Tuning a minibinder against a WAC domain-containing protein

The target was a WAC domain-containing protein from Bdellovibrionota, possibly a single domain of it. Its binding site was a mostly helical, methionine-rich stretch in the C-terminal half, engaged by a three-helix minibinder of 91 residues.

Target sequence: MNEFIDKIIKTLETNGFPGKKVSLPTEKMYEAADNRGLSFNKVMETMKADHNIESIVESEKIVFSKQDNQQFNEDMFQKAQEMMANMDPAELQKVQETIMNMSDEEREELMKKGRDMGLL

Starting binder: SNEIKELLNEMASLQIRIMEKLKSKEELSPKGLKEIMELMEEYERVAERAEEIIESDPGISEKLKEIFSQLQVNYNNFSKPLKGIVKKKLS

All structures and binding effects here were computed, and only experiments could confirm them. Each step mutated the working design, meaning the best binder so far.

Step 1. Asn2His, Ala12Leu and Leu71Trp replaced binder residues that touched target Asp68, Met76 and Phe77, respectively. Together they seemed to hurt predicted binding severely and were dropped. No reliable bound arrangement emerged. Larger side chains at 12 and 71 may have crowded the interface, although no single mutation could be blamed.

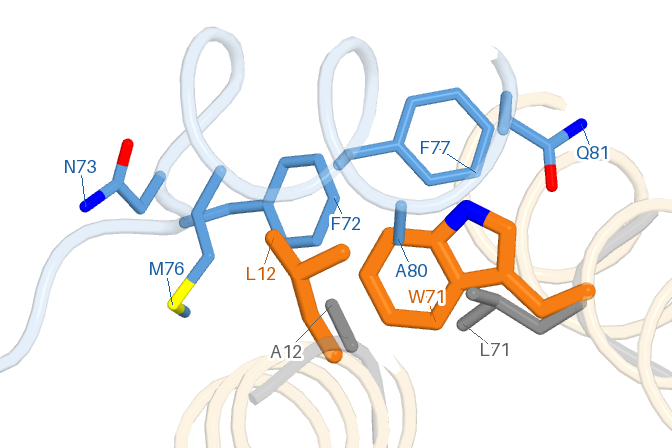
Ala12Leu and Leu71Trp are overlaid on the earlier pose near target Met76 and Phe77, with old side chains gray, new ones orange and target residues blue. Each close-up shows one of several predicted models, with close polar atoms joined by dashes; the text follows the consensus of the predictions, so the two can differ.

Step 2. Pro30Tyr, Ile67Phe and Leu90Val came next. The proline had met target Thr98, Met102 and Glu106; the isoleucine, target Phe72 and Phe77; and the leucine, target Ile99, Arg107, Leu110, Met111 and Leu120. The binder's modelled hold loosened, and the set was discarded. Both aromatics found additional partners, but binder Val90 had no steady contact, suggesting that valine was too short for that patch.

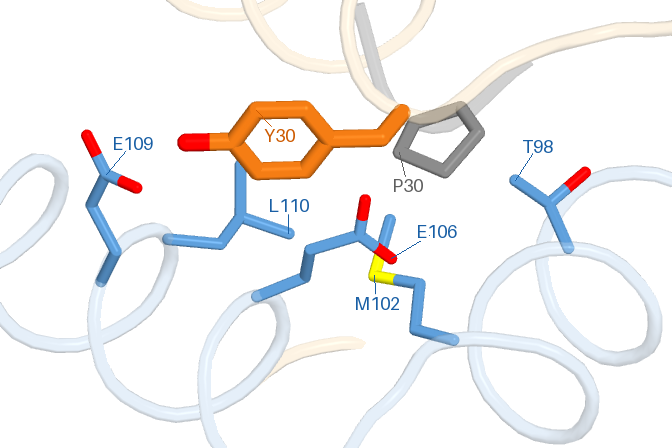
Pro30Tyr is shown with target Thr98, Met102, Glu106, Glu109 and Leu110.

Step 3. Glu3Arg changed a residue without a steady partner, Leu22Lys one touching target Glu91 and Lys94, and Phe78Val one against target Met84 and Met87. Predicted binding appeared greatly diminished, so none was kept. Binder position 22 lost its backbone hydrogen bond to target Lys94, and binder Lys23 lost its salt bridge to target Glu91. The added positive charge may have unsettled this corner.

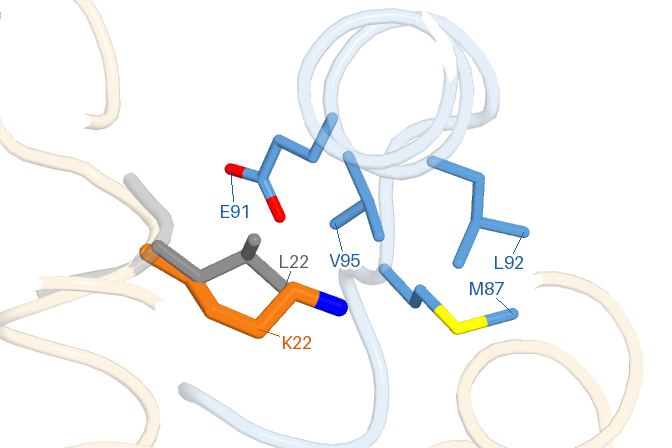
Leu22Lys is shown beside target Met87, Glu91, Leu92 and Val95.

Step 4. Lys89Arg altered a helix 3 residue that lay against target Gln96 and Ile99 and made a backbone hydrogen bond to target Arg107. It likely tied with the working design on predicted binding and was not adopted. Arginine preserved those contacts and added a hydrogen bond to target Gln96, apparently worth little alone.

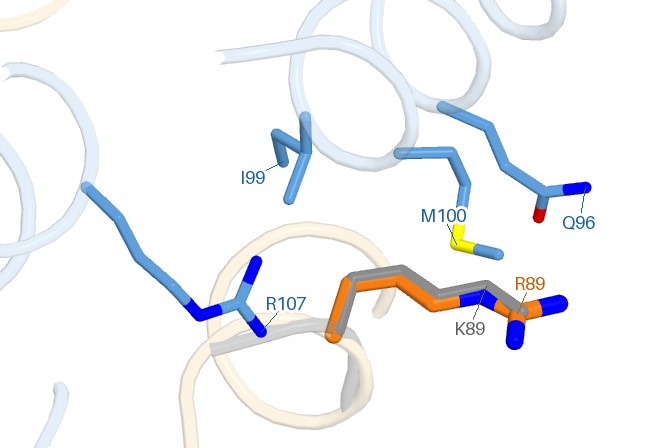
Lys89Arg is shown with target Gln96, Ile99, Met100 and Arg107.

Step 5. Lys23Arg and Glu41Ser replaced the salt-bridge partners of target Glu91 and Lys113, while Phe78Leu replaced the ring against target Met84 and Met87. The combination was computed to be neutral and was set aside. Arginine kept its bridge, leucine met both methionines, and binder Glu38 took over pairing with target Lys113, perhaps compensating for the serine.

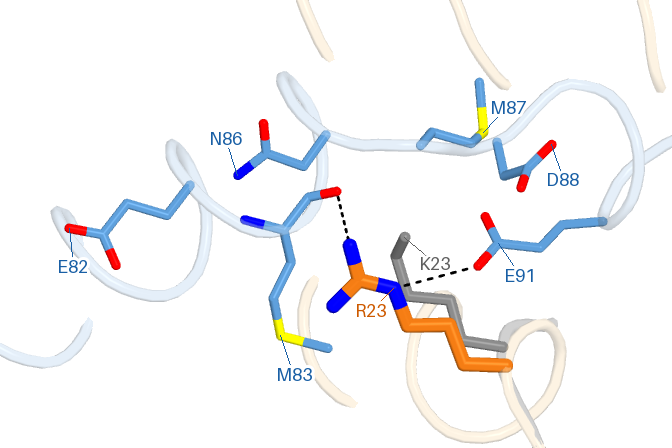
Lys23Arg is shown near target Met83, Asn86 and Glu91.

Step 6. Lys87Ser shortened a helix 3 side chain resting on target Leu120. It seemed not to matter for predicted binding, and lysine stayed. Serine only grazed target Met111 and Leu120, so the original contact probably contributed little.

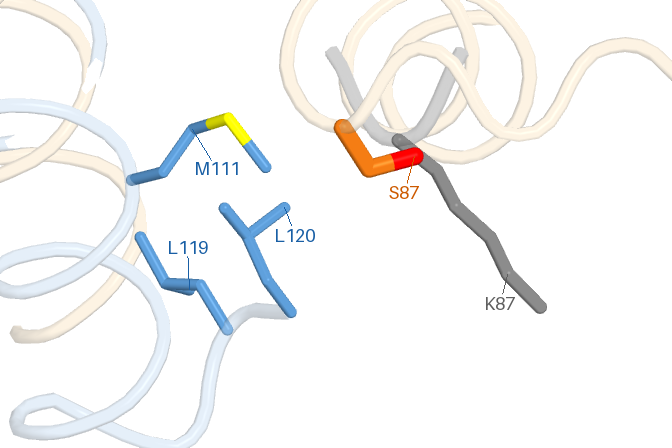
Lys87Ser is shown with target Met111, Leu119 and Leu120.

Step 7. Ile67Ala, Ile85Leu and Lys87Arg all lay in helix 3. The first position faced target Phe72 and Phe77, the second target Leu92 and Gln96, and the third target Leu120. The modelled hold was essentially unchanged, and the working design stood. Each replacement retained its partners, which may explain the tolerance, and the leucine also reached target Val95.

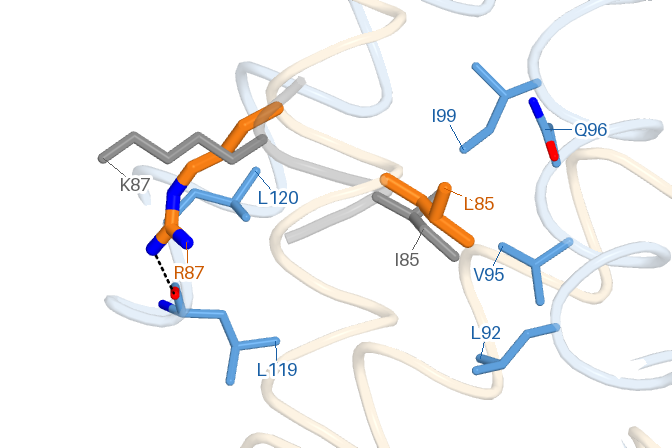
Ile85Leu and Lys87Arg are shown with target Leu92, Val95, Gln96 and Leu120.

Step 8. Lys89Tyr put an aromatic ring where lysine had met target Gln96, Ile99 and Arg107. Predicted binding appeared enhanced, and the mutation entered the working design. Tyrosine kept those contacts, hydrogen-bonded to target Gln96 and reached target Met100. Arginine had also bonded to that glutamine without benefit, so the ring's nonpolar packing was the likelier cause.

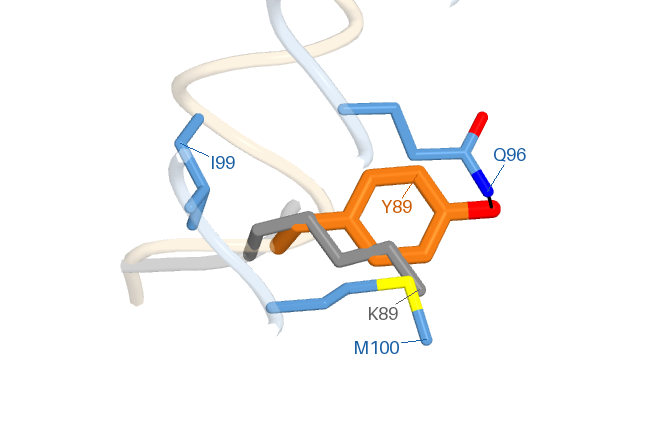
Lys89Tyr is shown against target Gln96, Ile99 and Met100.

Step 9. Ile67Val trimmed the residue against target Phe72 and Phe77, Leu82Phe enlarged one on target Leu92, and Val86Leu extended one that brushed target Val95, Ile99 and Leu119. The prediction was a likely tie, so these were left behind. Phenylalanine added target Val95 and leucine reached target Leu120, but extra contact brought no evident gain.

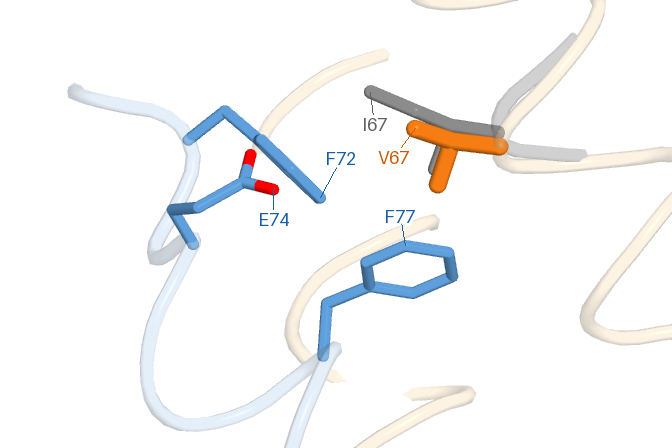
Ile67Val is shown beside target Phe72, Glu74 and Phe77.

Step 10. Gln15Ser, Lys23Met and Glu41Asp came together. The glutamine had touched target Met84; the lysine, target Met83, Asn86 and Glu91; and the glutamate, target Lys113 and Met117. The set was favorable for predicted binding, and all three joined the working design. Serine and aspartate kept their partners. Methionine exchanged lysine's contacts for target Met87, while binder Leu22 shifted onto target Leu92. This more hydrophobic junction may have outweighed the lost salt bridges to target Glu91 and Lys79, though no mutation was tested alone.

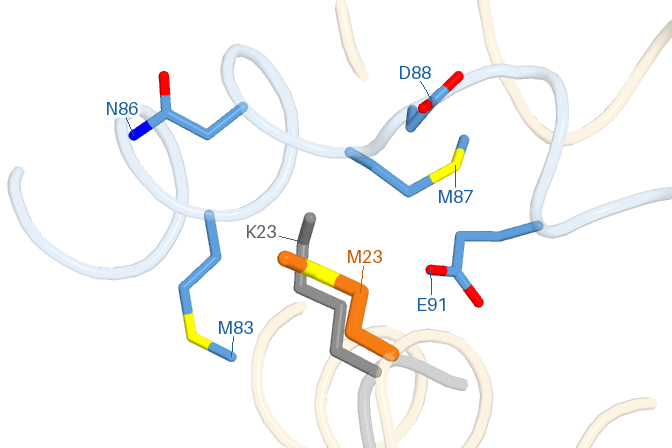
Lys23Met is shown with target Met83, Asn86, Met87 and Glu91.

Step 11. Glu38Asp shortened a helix 2 residue lying against target Lys113. It seemed to make no difference to predicted binding and was not retained. Aspartate formed a salt bridge with that lysine, but such pairs often gain little, because both charges must shed water.

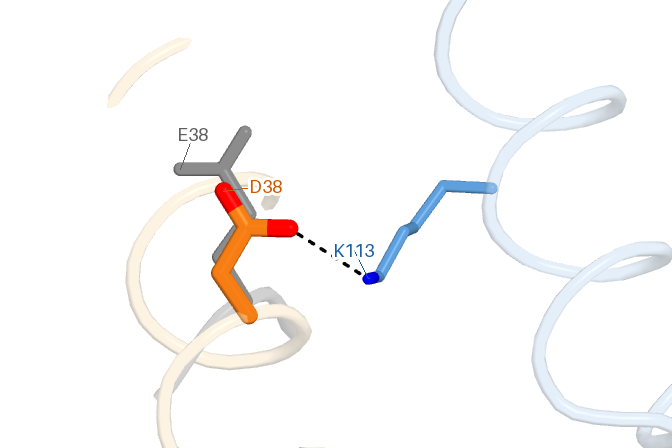
Glu38Asp is shown beside target Lys113.

Step 12. Leu33Ala cut back a side chain among target Val95, Thr98, Ile99 and Leu110. Glu38Arg reversed the charge beside target Lys113, and Leu90Ile reshaped the residue touching target Ile99, Arg107, Leu110, Met111 and Leu120. The modelled hold loosened sharply, and all were rejected. Alanine merely skimmed target Met102, arginine had no steady partner, and isoleucine kept only target Met111 and Leu120. Lost packing and charge repulsion could both have contributed.

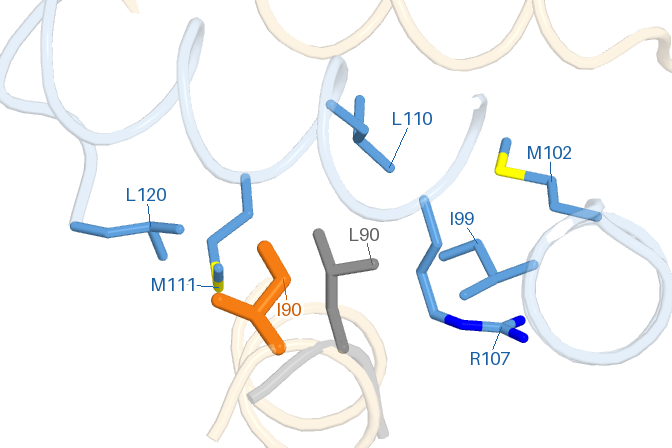
Leu90Ile is shown among target Ile99, Arg107, Leu110, Met111 and Leu120.

Step 13. Ala12Lys lengthened the helix 1 residue against target Met76. Predicted binding appeared greatly diminished, so alanine remained. Lysine touched target Met76 and Phe77, but binder Asn9 lost its hydrogen bonds to the backbone of target Gln71 and Asn73. A long, charged side chain probably displaced this close-fitting region, consistent with the crowding suspected in step 1.

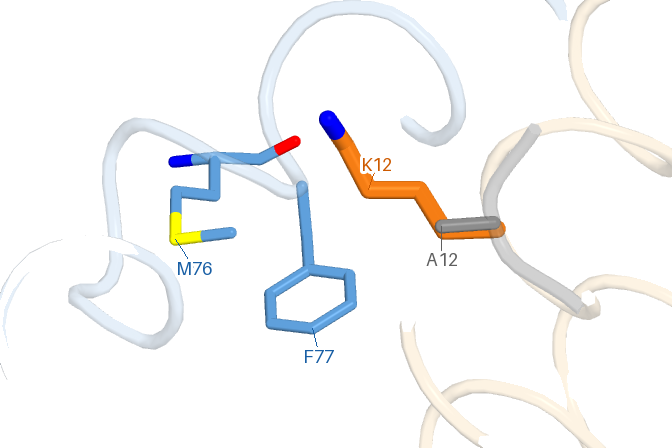
Ala12Lys is shown near target Met76 and Phe77, with the old binder overlaid on the new pose.

Step 14. Glu38Asn removed the negative charge next to target Lys113. It likely tied with the working design in the prediction, and glutamate stayed. Asparagine hydrogen-bonded to the lysine, suggesting that a neutral polar group served about as well as an acid.

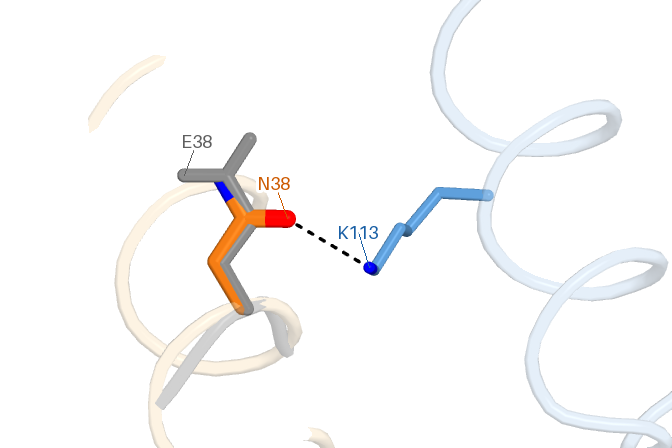
Glu38Asn is shown next to target Lys113.

Step 15. Leu71Lys introduced a charge where helix 3 rested on target Phe77. It was computed to be unfavorable for binding and was dropped. Lysine still touched the ring, but binder Gln70 no longer did, and binder Met23 left target Met87. A charge in this nonpolar patch may have shifted the pose.

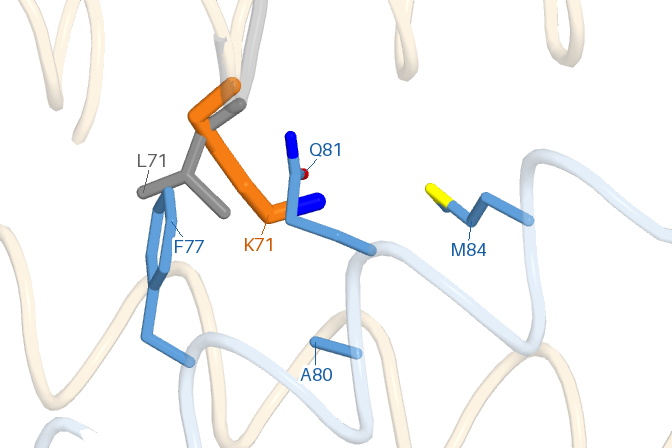
Leu71Lys is shown near target Phe77, Ala80, Gln81 and Met84, with the old binder overlaid on the new pose.

Step 16. Lys5Arg changed a residue touching target Asp68 and Phe72, Met23Ile one on target Met87, and Lys34Gln one against target Glu109 and Leu110. The trio seemed to hurt predicted binding and was discarded. Isoleucine still met target Met87, but the salt bridges to target Asp68 and Glu109 disappeared, a plausible cause that could not be separated from the methionine swap.

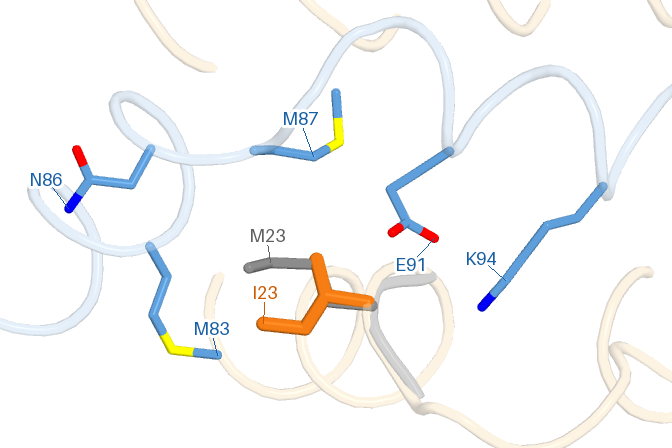
Met23Ile is shown with target Met83, Met87, Glu91 and Lys94.

The best design overall came from step 10 and carried Gln15Ser, Lys23Met, Glu41Asp and Lys89Tyr. It was predicted to bind better than the start, with a confidently modelled interface.

Final binder: SNEIKELLNEMASLSIRIMEKLMSKEELSPKGLKEIMELMDEYERVAERAEEIIESDPGISEKLKEIFSQLQVNYNNFSKPLKGIVKKYLS

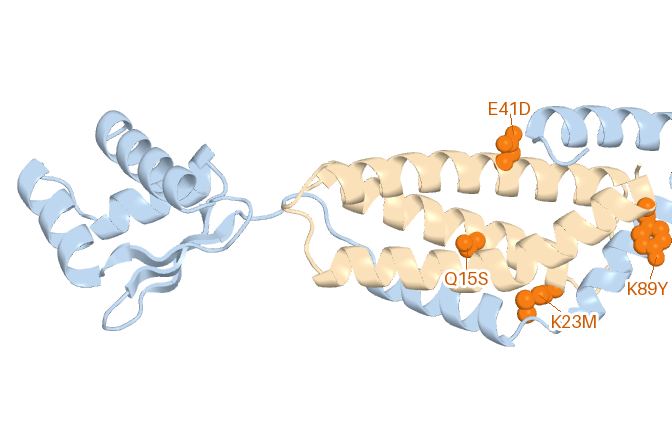
The final complex is shown with the target pale blue, the binder pale orange and the mutated side chains as orange spheres.

The predictions favored a broad, closely fitted hydrophobic face. Single mutations gave the clearest lessons: tyrosine at binder position 89 against target Gln96, Ile99 and Met100, a small alanine at 12 against target Met76, and a nonpolar leucine at 71 against target Phe77. Combined mutations suggested, less firmly, keeping binder Leu33 and Leu90 around target Ile99 and Leu110, binder Met23 on target Met87, and binder Lys5 and Lys34 paired with target acids. Binder position 38 accepted acidic or neutral polar residues, and 87 was permissive. The models argued against lysine at 12 or 71 and, more tentatively, against extra bulk there, positive charge at 22 or 38, and shorter or beta-branched replacements for the leucines at 33 and 90.